An arginine on an exposed β-strand marks this site on a gamma-glutamylcyclotransferase from Paenibacillaceae. Beside it lie a nonpolar patch and a proline-rich loop.

Target sequence: MSEAGTGEEVLNGSRRRMAGLHRIFVYGSLLPGLENAGLLWPFARSEPQTGAVIGRLVVAEGYPALVPPRPDAPSVRRVRGLWTLVDRETLRRLDRLEEYFGPEEDNDYERVRVRDADRRDLQGWAYVWPDDRGRPDAGVDWWPDAPPGPRPAD

Starting minibinder, 63 residues: MKRIYFEAENFPGTIIVLEYDPERGEWRFAELGSDIWFVYNTFEAAIKQIEKRYGPIKKIKEE

In silico complex, binder last:
């Protein structure tokens, strides 16, 4: 897998490996230490990088959903999370977890393009709800800070 | 990059931006100013989803 190389060859190798990789933003059960982390982090192709997306978190029966800002309540909110790179196999595994079957399919979470709130050239996939589905606001910008109430114990 | 702006008739003041990404061959839309963009393979699929989410729309601008 890894090959001996110069600085130029390492750069070229990184570019070729990036061609088959997908950047993702995670903010919920896939975060390190949470219940689905094992589906992602053993397979991640980069170190986690902190980031944020402008939006809001709602509580979906003990799990979060990132939703776009409400058009009638335009507060600037940030949802903190982590960026990483994954291969196609891992992306498909995450799609199954989130019940995303394709762009025109009957999905639970939608896999969408998001841009980092601060690093504007940084973008990739995230799993979101298109609207809040009547669920309450999480009241936090970092899901691990959410009050423990309705979440399942682990 | 070409952009089409719609106003949602049921939600006055709500502007939806639809654009084509030629490098990826994808149509995508978001509410104006949002960093969360929904992605579809065709113009028609994107329009269908905009109308499903927002109801009737009218084009107000094209760039």
């Amino acid at each position: 897998m890894s090959e001996a190389g110069t600085g130029e060859e390492v750069l070229n190798g990184s570019r070729r490996r990036m061609a088959g990789l997908h950047r993702i933003f995670v903010y919920g059960s896939l975060l390190p230490g949470l219940e689905n982390a094992g589906l992602l982090w053993p397979f991640a192709r980069s170190e986690p990088q902190t980031g944020a997306v402008i939006g809001r978190l709602v509580v979906a029966e003990g799990y979060p959903a990132l939703v776009p800002p409400r058009p009638d309540a335009p507060s600037v909110r940030r949802v903190r999370g982590l960026w990483t790179l994954v291969d196609r196999e891992t992306l498909r595994r995450l799609d199954r977890l989130e019940e995303y079957f394709g762009p025109e399919e009957d999905n639970d979470y939608e896999r969408v393009r998001v841009r980092d709130a601060d690093r504007r050239d940084l973008q990739g996939w995230a799993y979101v709800w298109p609207d809040d589905r009547g669920r309450p606001d999480a009241g936090v910008d970092w899901w691990p800070d959410a009050p423990p109430g309705p979440r399942p114990a682990d | 990059m070409k952009r089409i702006y719609f106003e949602a008739e049921n939600f006055p003041g709500t502007i939806i931006v639809l654009e084509y990404d030629p490098e990826r061959g994808e149509w995508r839309f978001a509410e104006l100013g949002s960093d969360i963009w929904f992605v579809y393979n065709t113009f028609e699929a994107a329009i269908k989803q905009i109308e499903k989410r927002y109801g009737p729309i009218k084009k107000i601008k094209e760039e």

All structures and outcomes here come from a model's predictions, and none has been measured.

The binder's fourth strand runs along the target's strand, with backbone hydrogen bonds from W37 to target R113 and from the loop residue D35 to target R115. Throughout, residues belong to the binder unless marked as the target's. The starting design is the first lead.

## Mutant 1: T14M, Y40F

T14, in a loop, grazes target P71, while Y40 on strand 4 grazes target P103 and E104. The mutant underperforms in silico and is dropped. M14 rests on target P71 and F40 stays peripheral, but F38 loses target V128. Neither substitution can be blamed alone.

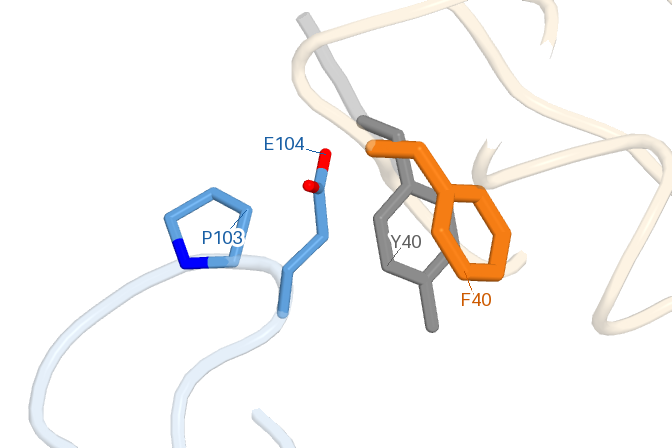
Y40F near target P103 and E104, with the old side chain gray, the new one orange and target residues blue. Only one of the repeated predictions is pictured each time, with dashes for its possible hydrogen bonds; the discussion ignores those that don't recur across predictions.

## Mutant 2: R24Y, E31F, F38W

Loop residue R24 lies near the like-charged target R113, E31 on strand 3 touches target P71, and F38 on strand 4 covers target P68, E110, V112, V128 and P130. Predicted binding is reduced. Y24 meets target R113, while F31 and W38 keep the old partners, so the contacts leave the decline unexplained.

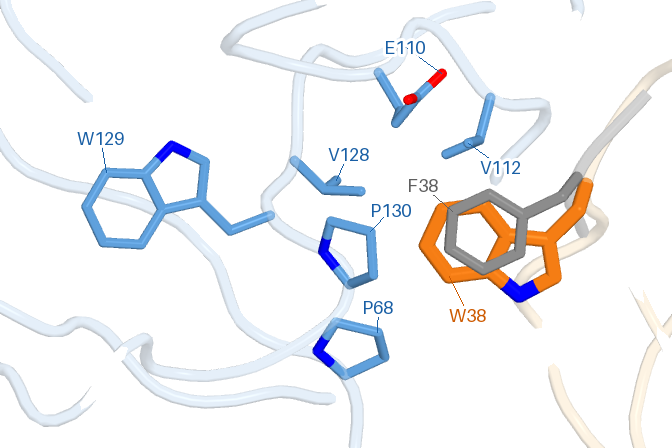
F38W among target P68, V112, V128 and P130.

## Mutant 3: F6Y, F11Y, S34G

F6 on strand 1 and loop residues F11 and S34 have no lasting target contact. The modelled interface improves, and this becomes the current lead. Y11 lies against target P71 and D72, and G34 brushes target R115. T14 gains target P71 and R53 hydrogen-bonds to the backbone of target P130, though F38 loses target P68 and V128. Better coverage of the proline-rich loop may help, but no substitution is isolated.

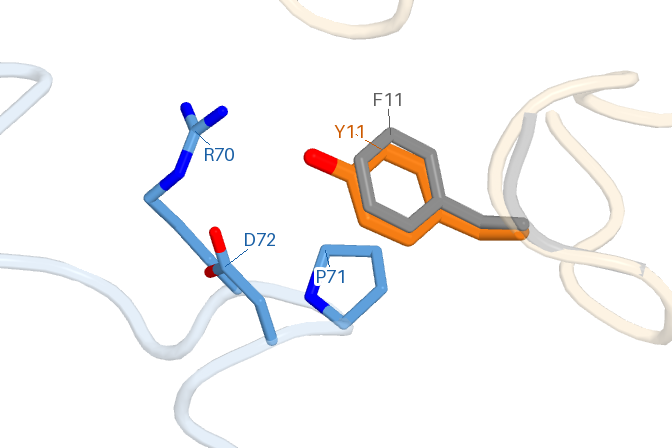
F11Y beside target R70, P71 and D72, with the old binder laid onto the new pose.

## Mutant 4: R53K

On the helix, R53 lies against target R70 despite their like charges, bonds to it through its own backbone, and hydrogen-bonds to the backbone of target P130. The modelled interface deteriorates sharply. K53 keeps only the bond to target P130. Charge alone seems insufficient: arginine's flat guanidinium group probably offers packing and geometry that lysine's amine cannot.

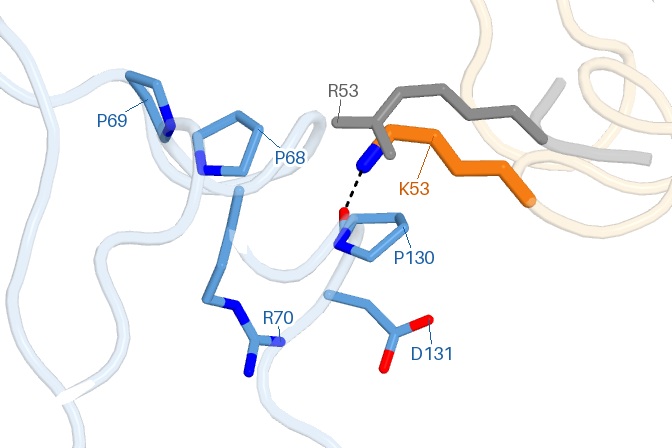
R53K near target P69, R70 and P130.

## Mutant 5: R28S, Q49N

Neither R28 on strand 3 nor Q49 on the helix steadily touches the target. This mutant outperforms the current lead in silico and replaces it. The new residues also stay clear of the target, so any benefit is presumably indirect.

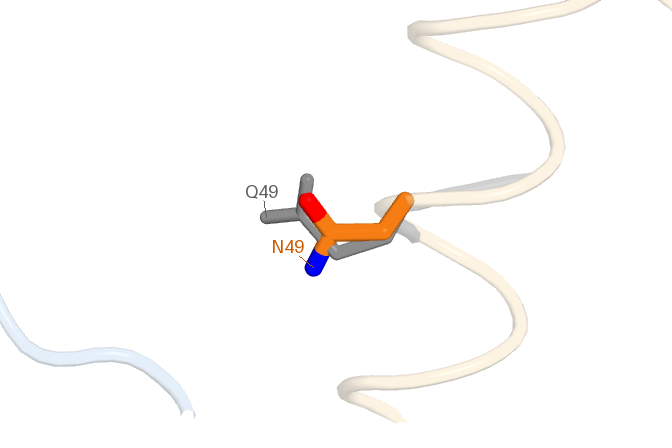
Q49N, with no target residue close enough to draw.

## Mutant 6: Y11H

Y11 rests on target P71 and D72. Predicted binding is essentially unchanged, and tyrosine stays. The smaller H11 ring reaches only target P71, suggesting that the contact with target D72 adds little.

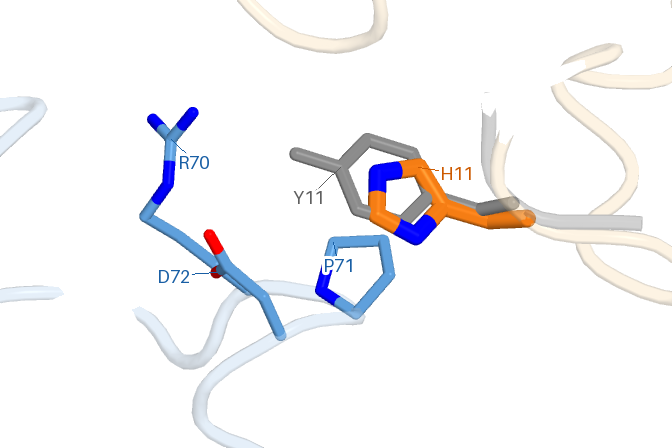
Y11H beside target R70, P71 and D72.

## Mutant 7: L32K

L32 sits in a loop, off the interface. The mutant performs about like the current lead in silico and is not adopted. K32 finds no target partner either, so its charge is probably accommodated by solvent.

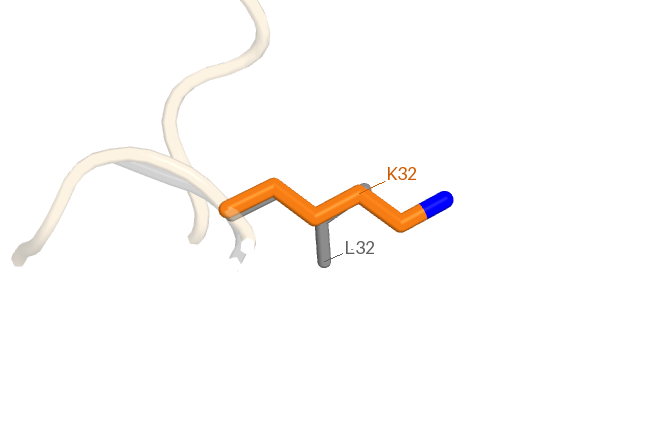
L32K, with no target residue within drawing range.

## Mutant 8: N10A, I47V

Loop residue N10 and helix residue I47 lack stable target contacts. By the model, binding is about as likely as before, and the current lead stands. Both smaller side chains remain off the interface, which may explain the tolerance.

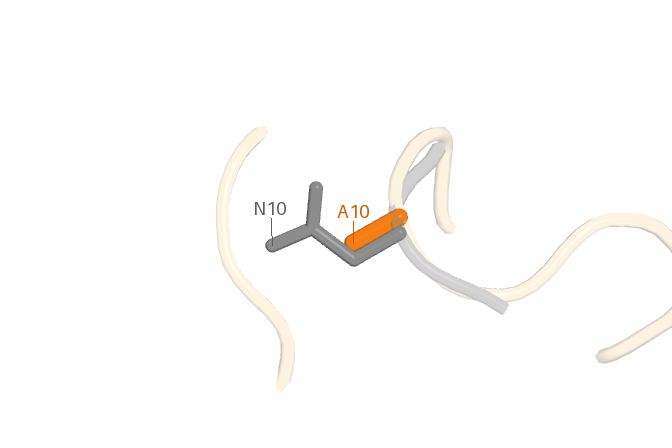
N10A, too far from the target for any of its residues to appear.

## Mutant 9: Y40M, Y54Q

Y40 skims target P103 and E104, and Y54 on the helix leans on target P71. Predicted binding is greatly reduced. The replacements keep those contacts, but T14 leaves target P71 and R53 loses its backbone bond to target R70. One or both rings may brace the binder against that loop.

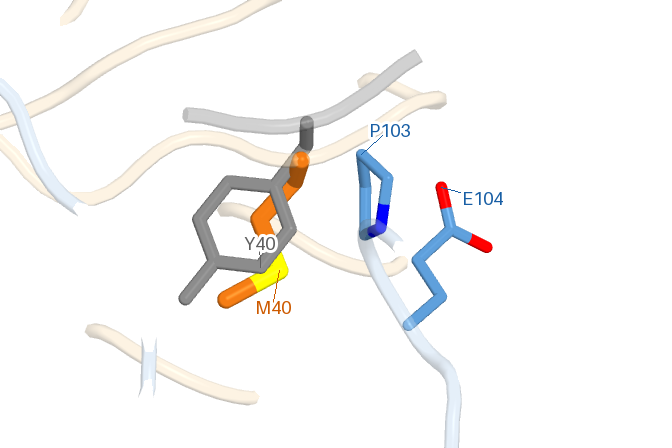
Y40M near target P103 and E104.

## Mutant 10: T14V, L32K, I47V

T14 touches target P71, whereas L32 and I47 have no regular target partners. The modelled interface holds about level, and nothing is carried forward. V14 keeps target P71, plausibly because valine shares threonine's branched shape, although I36 loses target V53.

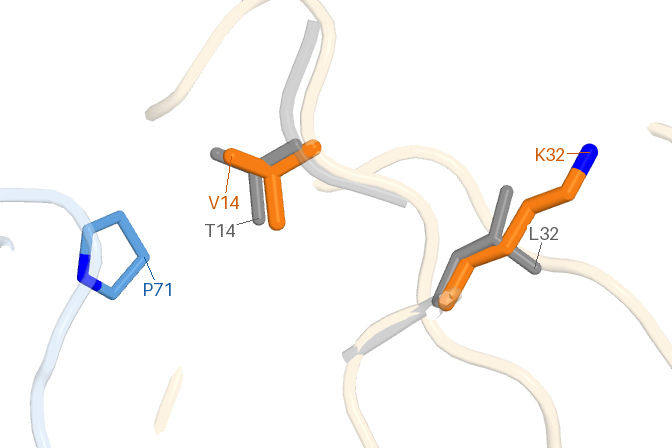
T14V and L32K, shown with target P71.

## Mutant 11: D35Q, W37D

D35 and W37 pair through their backbones with target R115 and R113, respectively, and D35 also rests against the former. The mutant is less likely to bind, by the model. Both backbone bonds survive and Q35 reaches target R120, but E31 loses target P71 and I36 loses target V53. These side chains may influence how their neighbours sit.

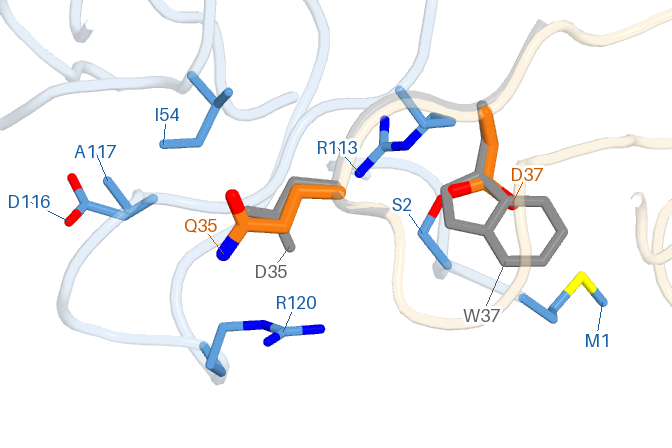
D35Q and W37D near target I54, R113 and R120.

## Mutant 12: N41Y

N41, in the loop after strand 4, only brushes target P103 and E104. Predicted binding stays about the same, so asparagine is retained. Y41 settles on target P103, and the backbones of Y41 and T42 bond to target E104. Extra contacts at this edge appear to be worth little.

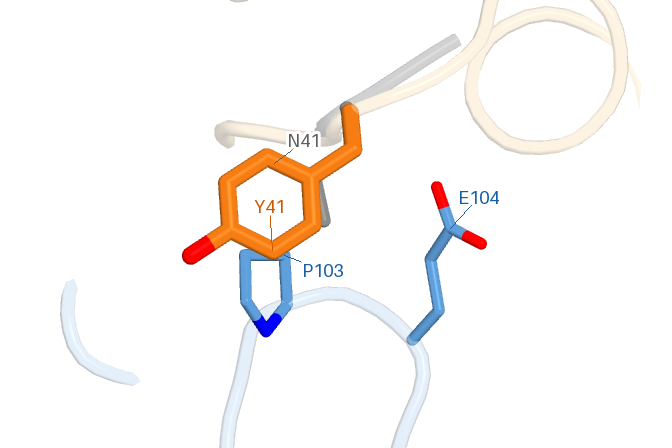
N41Y beside target P103 and E104.

## Mutant 13: I36M, R53Q

I36 on strand 4 nestles among target V53, P68, V112 and V114, while R53 engages target P69, R70 and P130. The modelled interface deteriorates. M36 touches target L66 and P68, leaving the valines, and Q53 merely rests on target P130. Either the altered nonpolar fit or the lost hydrogen bonds could be responsible.

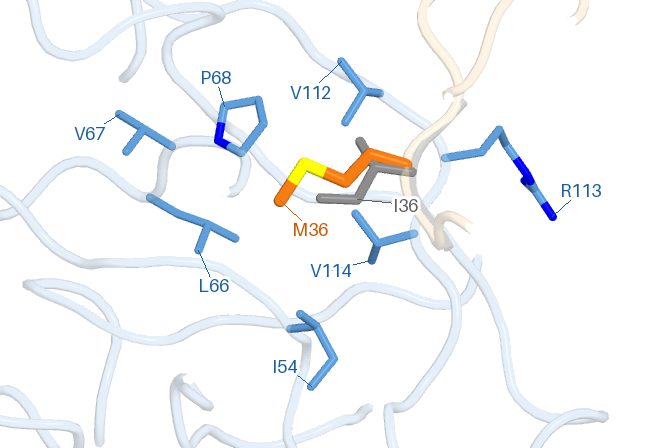
I36M among target L66, P68, V112 and V114.

## Mutant 14: E19R

E19 on strand 2 makes no sustained target contact. Predicted binding is improved, making this the current lead. R19 only grazes target R113, but E26 now forms a salt bridge with that arginine and R24 lies against it. The charge reversal probably acts by rearranging nearby side chains.

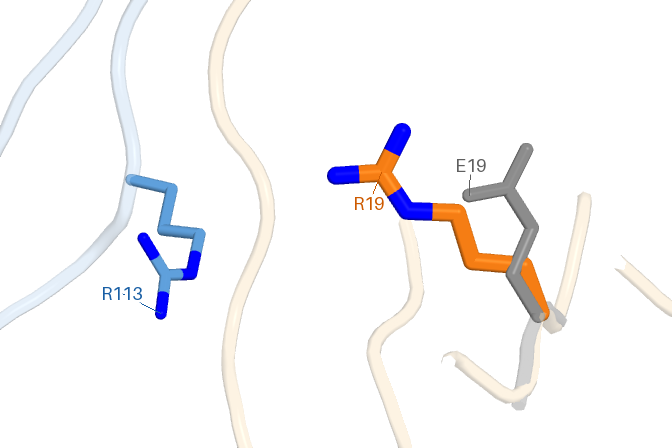
E19R near target R113.

## Mutant 15: R24E, E31I, I36Q

R24 touches target R113, E31 touches target P71, and I36 occupies the valine-rich patch. In silico, the mutant underperforms by a wide margin. E24 gains a salt bridge to target R113, but I31 only skims the loop. Q36 bonds to the backbone of target I54 and V67 while losing target V53 and V112, and R53 loses its bond to target R70. A polar amide in a nonpolar patch is a plausible cost, though not an isolated one.

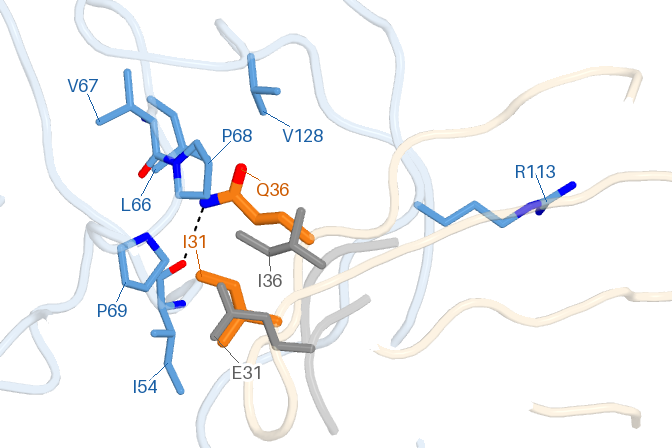
I36Q and E31I near target I54, V67, P68 and P69.

## Mutant 16: W37Y, N41W, R53W

W37 pairs with target R113, N41 now rests on target P103, and R53 spans target R70 and P130. By the model, binding becomes far less likely. Y37 adds a hydrogen bond to target R115, and W41 a backbone bond to target E104. W53 lies on target P68 and P130 without arginine's hydrogen bonds, and the E26 salt bridge disappears. These losses may outweigh the gains.

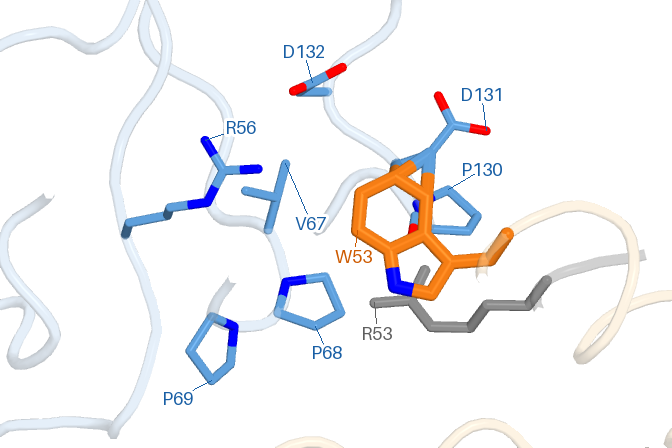
R53W near target P68, P69 and P130.

## Mutant 17: E31N, W37S

E31 sits against target P71, and W37 holds target R113 through its backbone. Predicted binding is steeply reduced. S37 keeps the backbone bond, but N31 and T14 leave target P71, and both R24's packing and E26's salt bridge with target R113 vanish. The larger original side chains may support these surrounding contacts.

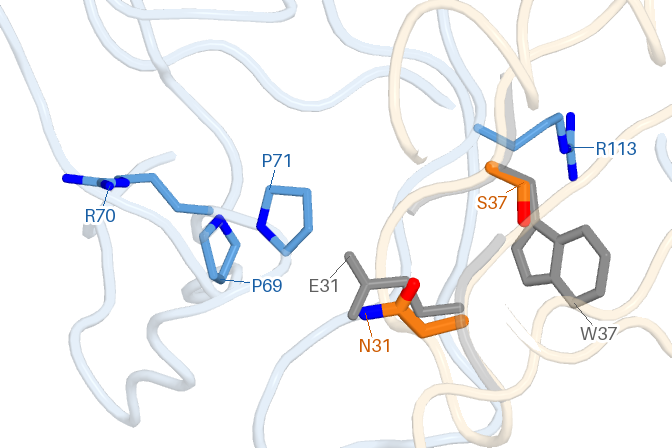
W37S and E31N near target P71 and R113.

## Mutant 18: I36H

I36 contacts target V53, P68, V112 and V114. The mutant underperforms the current lead in silico. H36 bonds to the backbone of target I54 and touches target I54, P68 and P69, but leaves the valines, and the E26 salt bridge is lost. A flat, polar ring seems to fit this patch less well than a branched hydrocarbon.

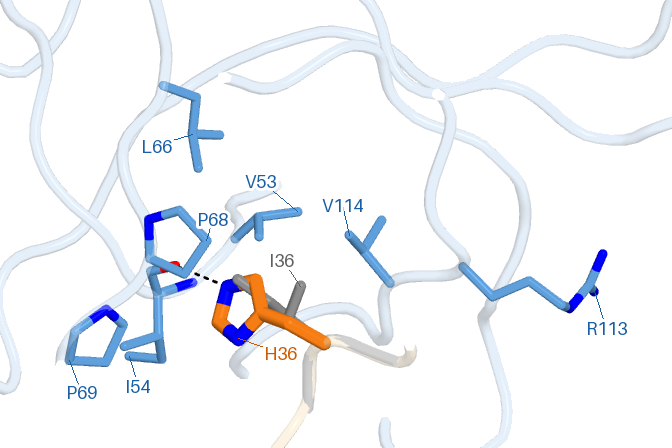
I36H among target V53, I54, P68 and V114.

## What the predictions favor

The best design is mutant 14, which carries F6Y, F11Y, E19R, R28S, S34G and Q49N. It far outperforms the start in silico, and its interface is predicted with confidence.

Final sequence: MKRIYYEAENYPGTIIVLRYDPERGEWSFAELGGDIWFVYNTFEAAIKNIEKRYGPIKKIKEE

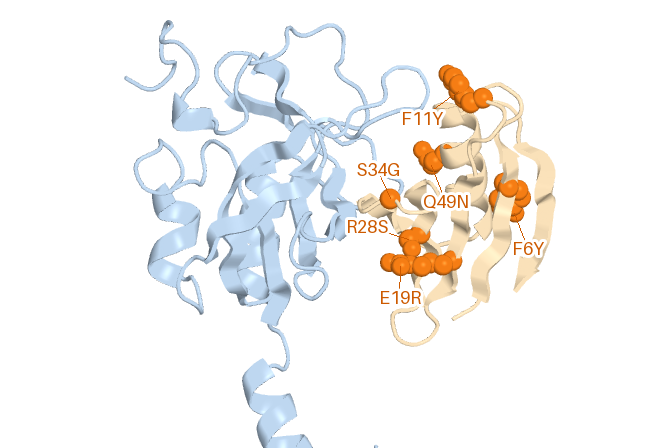
The final complex, with the target pale blue, the binder pale orange and side chains that differ from the start as orange spheres.

The predictions favor backbone pairing from positions 35 and 37 to target R115 and R113, flanked by nonpolar side chains: isoleucine at 36 in the valine-rich patch, F38 on target V112 and P130, and V39 on target R113 and W125. Position 53 prefers arginine, linking target R70 and P130. Y11, T14, E31 and Y54 gather around target P71, with histidine tolerated at 11 and valine at 14. Arginine at 19 is favored, apparently because it helps the acidic E26 meet target R113.

The model disfavors lysine at 53 and histidine at 36, and every other mutant altering either position also falls behind. Replacing E31, W37 or Y40 looks risky, although those positions change only in combinations. Above all, the predictions advise against trading the nonpolar fit at 36 or the arginine at 53 for new hydrogen bonds elsewhere.